Biochemist: The target is a Nif11 domain-containing protein from Cyanobacteriota: MTQQNATRLFQAVKKDQALQQKLKATADPEAFIKIAKERGYDFTTDELENEINKLSEEDLAAIVNPGWGTRRHILPR

The starting nanobody, numbered sequentially along its chain, is: QVQLVESGGGVVQAGGSLRLSCAASGSDVFIDDMAWYRQAPGNVRRLVAAISLLGTKINYEDSVRGRFTISRDNAENTVSLQMNSLKPEDTAIYYCNVEYRDLGIPGTFDSWGQGTQVTVSS

Co-folded model of the target and the binder:
Amino acid sequence: MTQQNATRLFQAVKKDQALQQKLKATADPEAFIKIAKERGYDFTTDELENEINKLSEEDLAAIVNPGWGTRRHILPR
Amino acid sequence: QVQLVESGGGVVQAGGSLRLSCAASGSDVFIDDMAWYRQAPGNVRRLVAAISLLGTKINYEDSVRGRFTISRDNAENTVSLQMNSLKPEDTAIYYCNVEYRDLGIPGTFDSWGQGTQVTVSS
């Protein structure tokens, strides 16, 4: 498991809408990690958290499930 | 912007327990760190406990370590503080704090609750 795997996952979802939608539908971080691992992206909860902290507002809105505490409306300001 | 609703404060005898709760809400926000602070009369507001988004980083003030437990529920956007073995020295106004990102505005922001009184009698 490495931080690079978490980074590679978030880069990959920009090109793979089916994976993005599946990850966004996850109810909790453990489910997120399991799906990522099934696709070859092995990382810990700490590595996931560190990567989420680096995401742009656009990437965060597109990938992370609102049930993790975020509701969003994607509009430029 | 994030609205915070605190609950669970009150009066309790020394040695007793209380559980504080704080529910966060807001449109187009992503809540990162959550924390509890307290302020005794005549003193500055001080950190009591903080917890990161996925709970990988938790920090406690030395005087409460082992007696207080911070936790969060991301489905409910709620942070809680379980306070055990309470002492008169724990008497203070307790404030909920969250750090968040506004998805329409660059930067990191924070929001505070109005505070809830905890009074520990001897």

Structural biologist: All structures and binding effects here are computed, and would need confirming by experiment.

Biochemist: If S52G+L54F+T56P+D102Y were made, would binding suffer?

Structural biologist: Yes, it is predicted to suffer. In the starting binder's CDR2, Ser52, Thr56 and the Leu54 backbone hydrogen-bond to target Glu49, and Thr56 also bonds to target Asp46. Glycine and proline remove two hydroxyls, a plausible cost, but the variant has no reliable pose and no single mutation can be blamed.

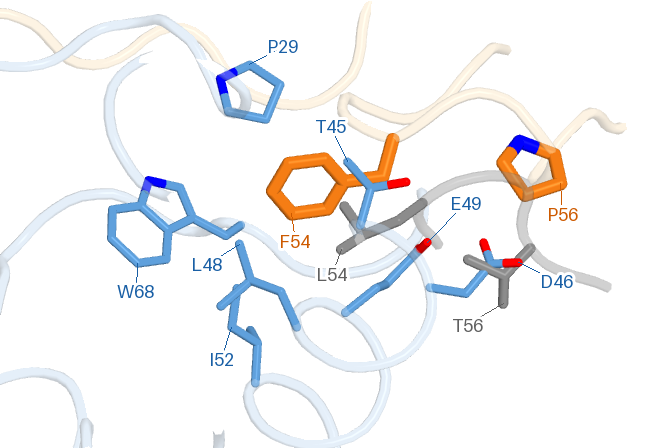
L54F and T56P near target Asp46, Glu49 and Trp68, with old side chains gray, new ones orange and target residues blue. Each close-up shows one of several predicted models, with close polar atoms joined by dashes; the description keeps to bonds found in a majority of the models.

Biochemist: Explain what I31Y+L54K+T56H+D102L does to binding.

Structural biologist: It severely impairs predicted binding, leaving the pose uncertain. Binder Leu54 lies against target Pro29, Thr45, Leu48 and Glu49, a largely nonpolar patch that may suit lysine poorly. The Thr56 hydroxyl goes too, while binder Ile31 and Asp102 have little contact to lose.

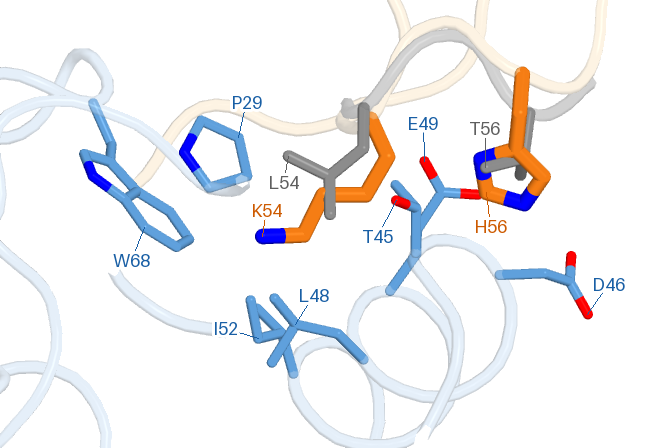
L54K and T56H, overlaid on the earlier pose, near target Pro29, Leu48 and Glu49.

Biochemist: Say whether D28F+L103F raises binding.

Structural biologist: It doesn't; predicted binding is flat. In CDR3, Phe103 extends leucine's contact with target Leu60 to Glu57, Ala61 and Pro66. In CDR1, Phe28 loses aspartate's faint contact with target Arg71 and Arg72. Broader packing brings no net gain, so the starting sequence remains the working design.

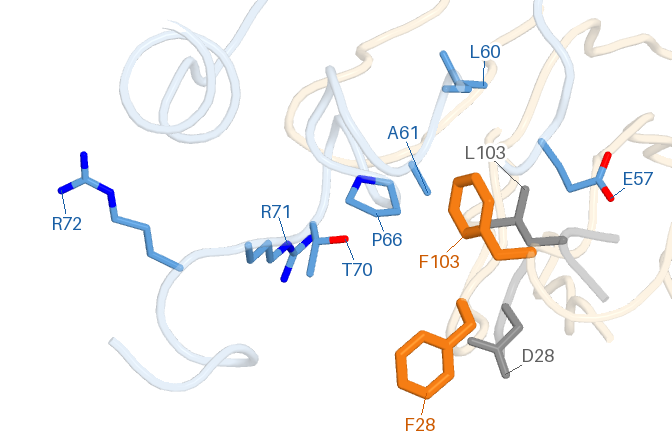
L103F and D28F with target Leu60, Pro66, Arg71 and Arg72.

Biochemist: Would binding suffer with V29I+F30L+S52N+L103S?

Structural biologist: Yes, heavily, by prediction. Binder Phe30 and Leu103 both cover target Leu60, and Ser52 bonds to target Glu49. Reducing that nonpolar cover while disturbing the hydrogen bond could be responsible, though there is no dependable structure to check.

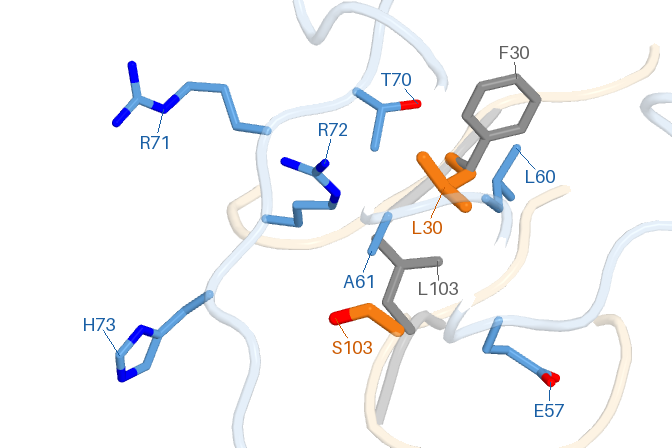
F30L and L103S, superposed on the earlier pose, near target Leu60 and Thr70.

Biochemist: What does L53N+T56H do to binding?

Structural biologist: It impairs modelled binding, and the placement becomes unclear. Binder Leu53 rests on target Ile52, a poor partner for polar asparagine. Histidine may also fail to reproduce the short hydrogen bonds from Thr56 to the target's acids.

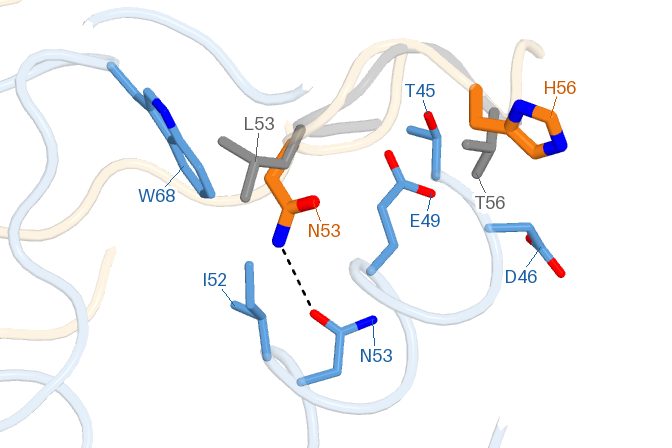
L53N and T56H beside target Asp46, Glu49 and Ile52.

Biochemist: Does L53F+I105Y raise binding?

Structural biologist: It doesn't; computed binding is about level. Binder Phe53 keeps the backbone bond to target Glu49 and the packing on Ile52, and adds Trp68. However, binder Lys57 loses its salt bridge to Glu49, perhaps offsetting that. Tyr105, like isoleucine, only grazes target Glu57.

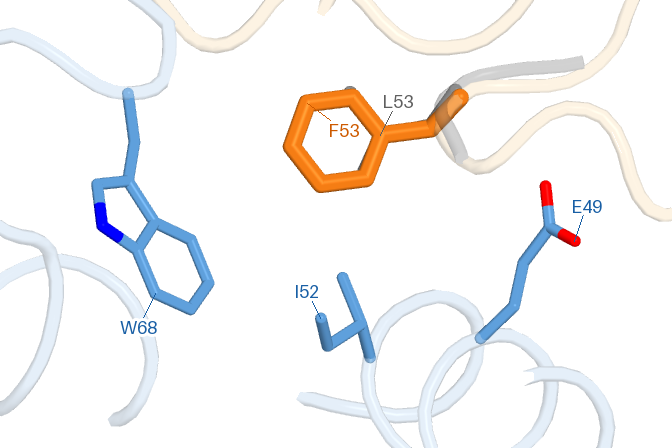
L53F with target Glu49, Ile52 and Trp68.

Biochemist: If L53Y+L103A+G104R+I105Y were made, would binding suffer?

Structural biologist: Yes, a decline is expected, with no trustworthy pose. I105Y was tolerated in the previous trial, so suspicion falls elsewhere. Alanine would cover less of target Leu60 than Leu103 does, and Tyr53 may bring a hydroxyl into nonpolar surroundings.

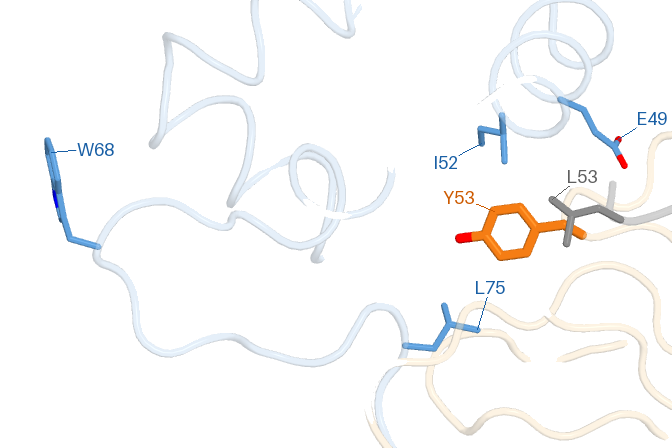
L53Y near target Glu49, Ile52 and Trp68.

Biochemist: Explain the effect of G104R+P106G.

Structural biologist: It leaves predicted binding essentially unchanged. Binder position 104 has no lasting contact before or after, and 106 still just brushes target Glu57. The pose moves: binder Asn77 gains a hydrogen bond to the target's Trp68 backbone, while binder Lys57 loses one to target Asn50.

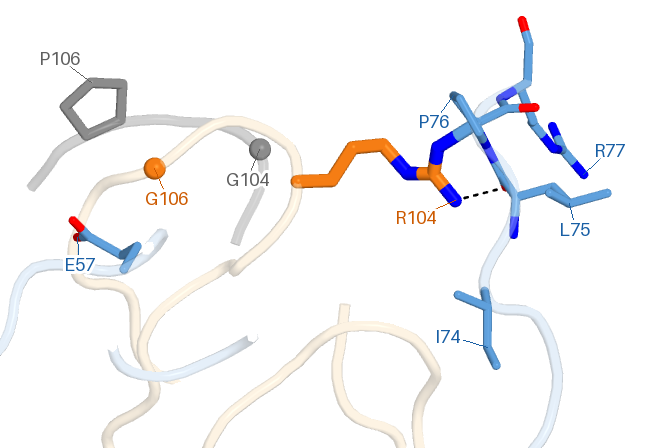
G104R and P106G with target Glu57, Leu75 and Arg77.

Biochemist: Say whether S52I+K57R+G104S+I105L raises binding.

Structural biologist: It doesn't; it lowers predicted binding sharply, and the complex is poorly defined. Isoleucine cannot replace the bond from binder Ser52 to target Glu49. Binder Lys57 pairs with target Asp46 and Glu49 and bonds to Asn50; arginine keeps the charge but may not fit that geometry.

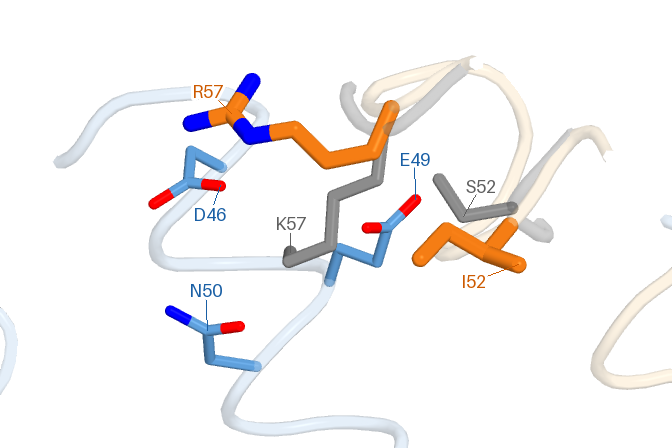
K57R and S52I, placed on the earlier pose, beside target Asp46, Glu49 and Asn50.

Biochemist: Would S52L+R101N hurt binding?

Structural biologist: Yes, badly, in the predictions, which settle on no pose. The Ser52 hydroxyl is lost again. Binder Arg101 bonds to the backbone of target Ile52 and Leu55 and lies against Leu60, and asparagine is probably too short for that job.

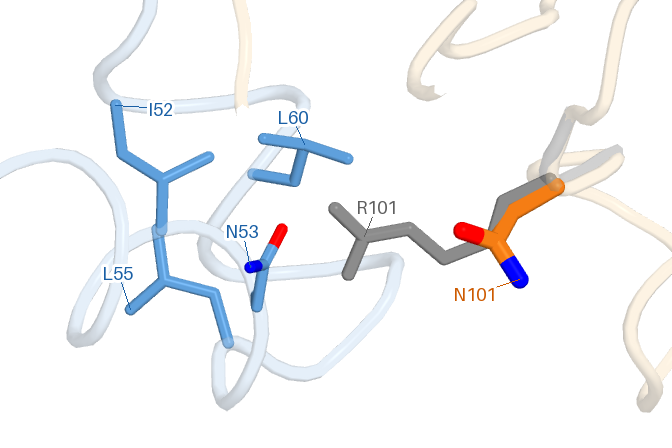
R101N, overlaid on the earlier pose, with target Ile52, Leu55 and Leu60.

Biochemist: Explain what S52E+L53E does.

Structural biologist: It greatly impairs computed binding. Both binder residues normally hydrogen-bond to target Glu49, Leu53 through its backbone. Two new carboxylates beside that acid would probably repel it, although the variant cannot be placed with confidence.

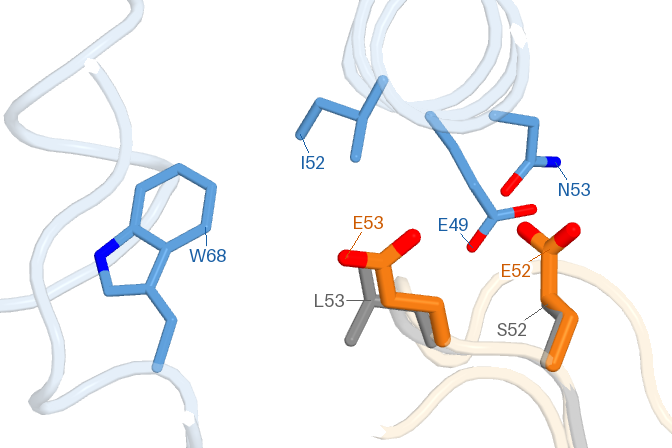
L53E and S52E, superposed on the earlier pose, near target Glu49 and Ile52.

Biochemist: Does F30I+I31P raise binding?

Structural biologist: It doesn't; it is predicted to lower it. Binder Phe30 contacts target Ile52, Leu60, Val64 and Thr70, while Ile31 skims Gly69 and Thr70. Proline removes a backbone NH and could distort CDR1, but without a credible pose its effect cannot be separated from the lost ring.

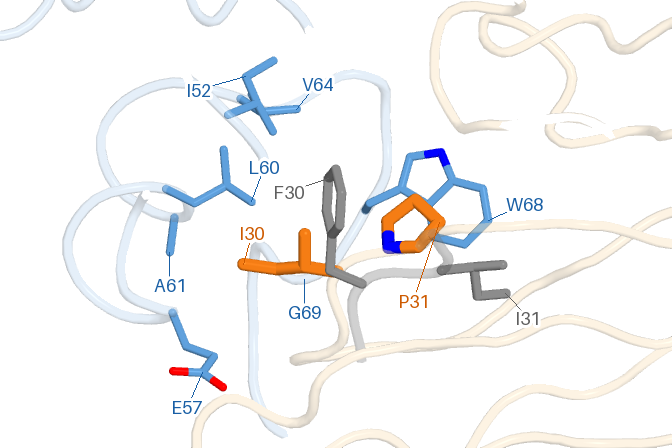
F30I and I31P with target Ile52, Leu60, Val64 and Gly69.

Biochemist: If D102S+P106G were made, would binding suffer?

Structural biologist: No, it is expected to hold steady. Both CDR3 positions make only glancing contact with target Glu57, before and after, so little seems to be at stake. The working design is still the starting sequence.

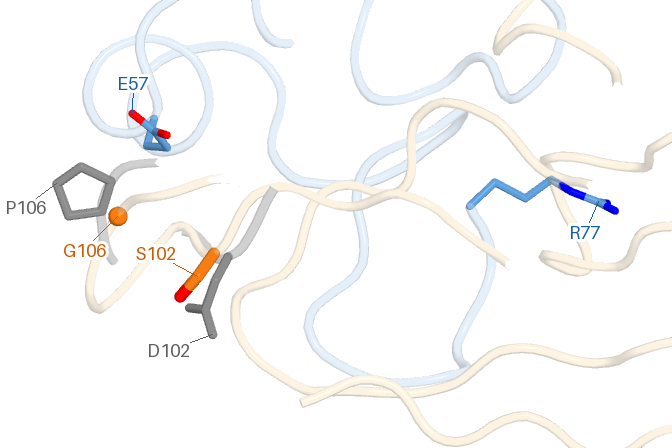
D102S and P106G with target Glu57 and Arg77.

Biochemist: Explain what D32N+L54F does to binding.

Structural biologist: It enhances predicted binding and becomes the working design. Binder Asn32 turns a faint contact with target Asn53 into a hydrogen bond. Phe54 keeps leucine's contacts and also reaches target Ile52 and Trp68, suggesting that the ring fills this patch more fully. Binder Leu53 now packs against target Glu49, and Arg101 trades its bond to the target's Ile52 backbone for a salt bridge with Glu57.

The two mutations share the credit. L54F also appeared in the first trial, where its companions may have masked any benefit.

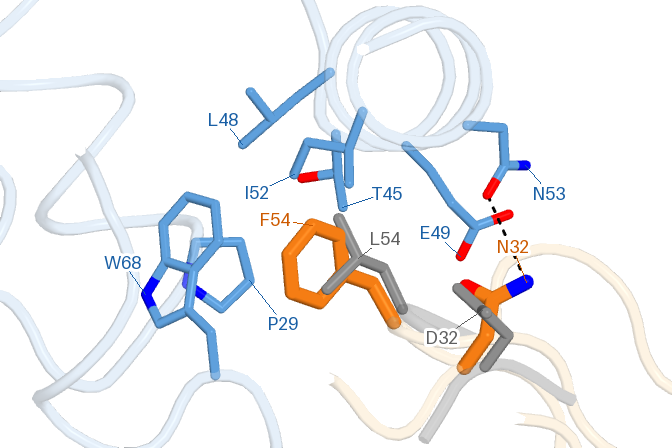
L54F and D32N with target Leu48, Ile52, Asn53 and Trp68.

Biochemist: Say whether adding D28N+I31L raises binding.

Structural biologist: It doesn't; modelled binding stays about the same. Binder position 28 has no stable contact either way. In the working design, Ile31 makes a backbone hydrogen bond with target Gly69, which Leu31 loses at no evident cost.

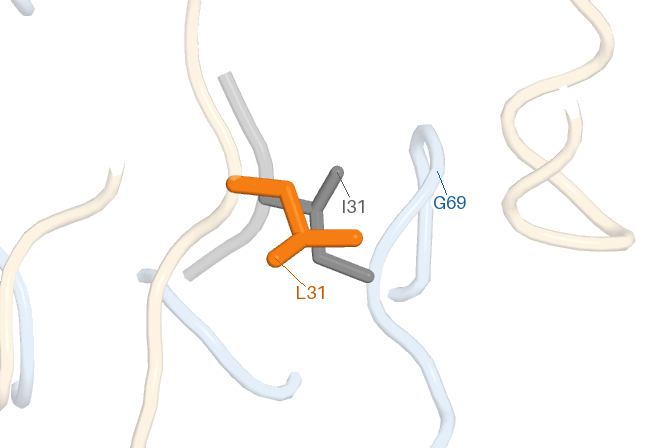
I31L beside target Gly69.

Biochemist: Would binding suffer with I31Y+G107Y?

Structural biologist: Yes, it is predicted to weaken. Binder Tyr31 loses the bond to target Gly69, and Tyr107 loses glycine's backbone bond to target Glu57. The binder shifts, separating its Asn32 from target Asn53 and its Leu103 from target Ala61. Since the Gly69 bond was dispensable in the previous trial, the bulky rings or the changes they bring seem likelier causes.

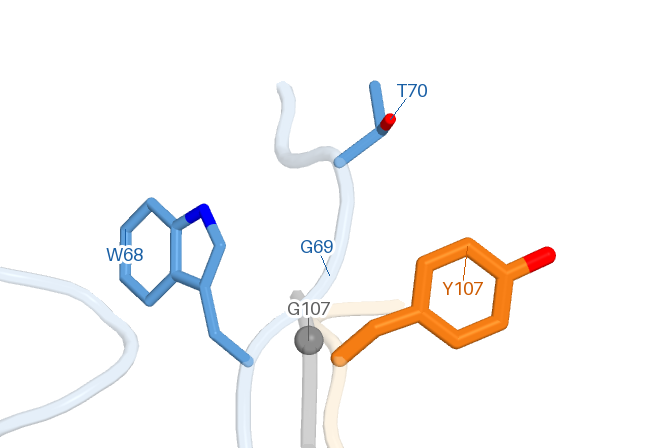
G107Y, with the old binder laid onto the new pose, and target Trp68, Gly69 and Thr70.

Biochemist: What does S27E+F30V+G104N+P106K do to binding?

Structural biologist: It enhances computed binding, and all four mutations join the working design. Binder Glu27 now lightly touches target Arg72 and His73, and Lys106 packs against target Glu57, so each new charge lies near an opposite one. Asn104 grazes target Arg77, and binder Asn77 gains a bond to the target's Gly69 backbone.

Val30 keeps only target Leu60, giving up Ile52, Val64 and Trp68. The ring at 30 is therefore dispensable in this setting, though no mutation can be credited alone.

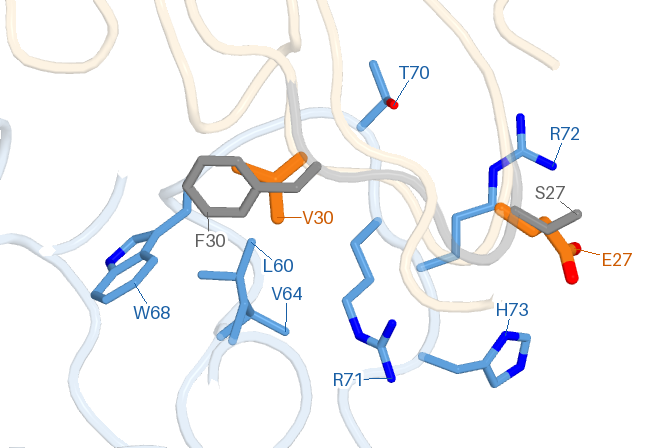
F30V and S27E with target Leu60, Val64, Arg72 and His73.

Biochemist: Say whether D33P+I58L raises binding.

Structural biologist: It does, by prediction, and both mutations are kept. Neither binder position has a steady contact with the target before or after, so contacts do not explain the gain. An effect on loop shape is possible but speculative.

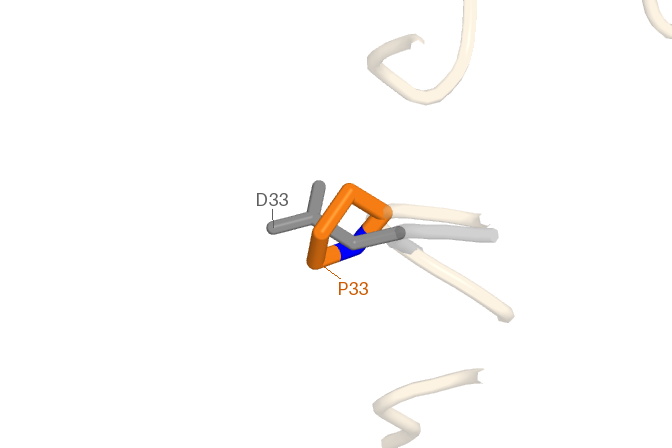
D33P, with no target residue close enough to be drawn.

Biochemist: Which design is best overall?

Structural biologist: The one carrying S27E+F30V+D32N+D33P+L54F+I58L+G104N+P106K. It is predicted to bind far better than the start, with moderate confidence in its interface.

Its sequence is: QVQLVESGGGVVQAGGSLRLSCAASGEDVVINPMAWYRQAPGNVRRLVAAISLFGTKLNYEDSVRGRFTISRDNAENTVSLQMNSLKPEDTAIYYCNVEYRDLNIKGTFDSWGQGTQVTVSS

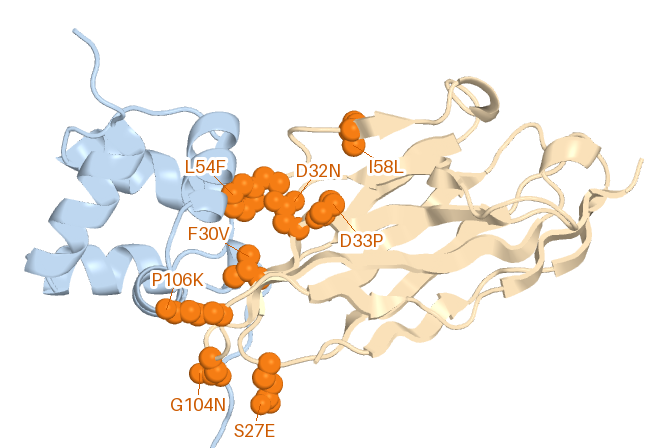
The final complex, target pale blue and binder pale orange, with side chains that differ from the start as orange spheres.

Biochemist: What does this target want from a binder?

Structural biologist: The predictions favor a polar CDR2 network around target Asp46, Glu49 and Asn50, with small hydroxyl side chains at binder 52 and 56 and lysine at 57. Beside it they favor hydrophobic packing: leucine at 53, where phenylalanine is also tolerated, and phenylalanine at 54, reaching target Pro29, Leu48, Ile52 and Trp68.

In CDR3, the favored arrangement has Arg101 bonding to the target's backbone and Glu57, a large nonpolar residue at 103 over target Leu60, and Lys106 and the Gly107 backbone against target Glu57. In CDR1, Asn32 bonds to target Asn53, while acidic Glu27 and Asp28 meet target His73 and Arg72, though Asp28 was replaceable in earlier designs. Framework Asn74 and Asn77 add bonds to the backbone of target Gly67 and Gly69.

The predictions argue against replacing Ser52 or Thr56, placing acids near target Glu49, putting charge at binder 54, shortening 101 or 103, and introducing tyrosines at 31 and 107. All of these come from combined mutations, so each individual rule remains an inference.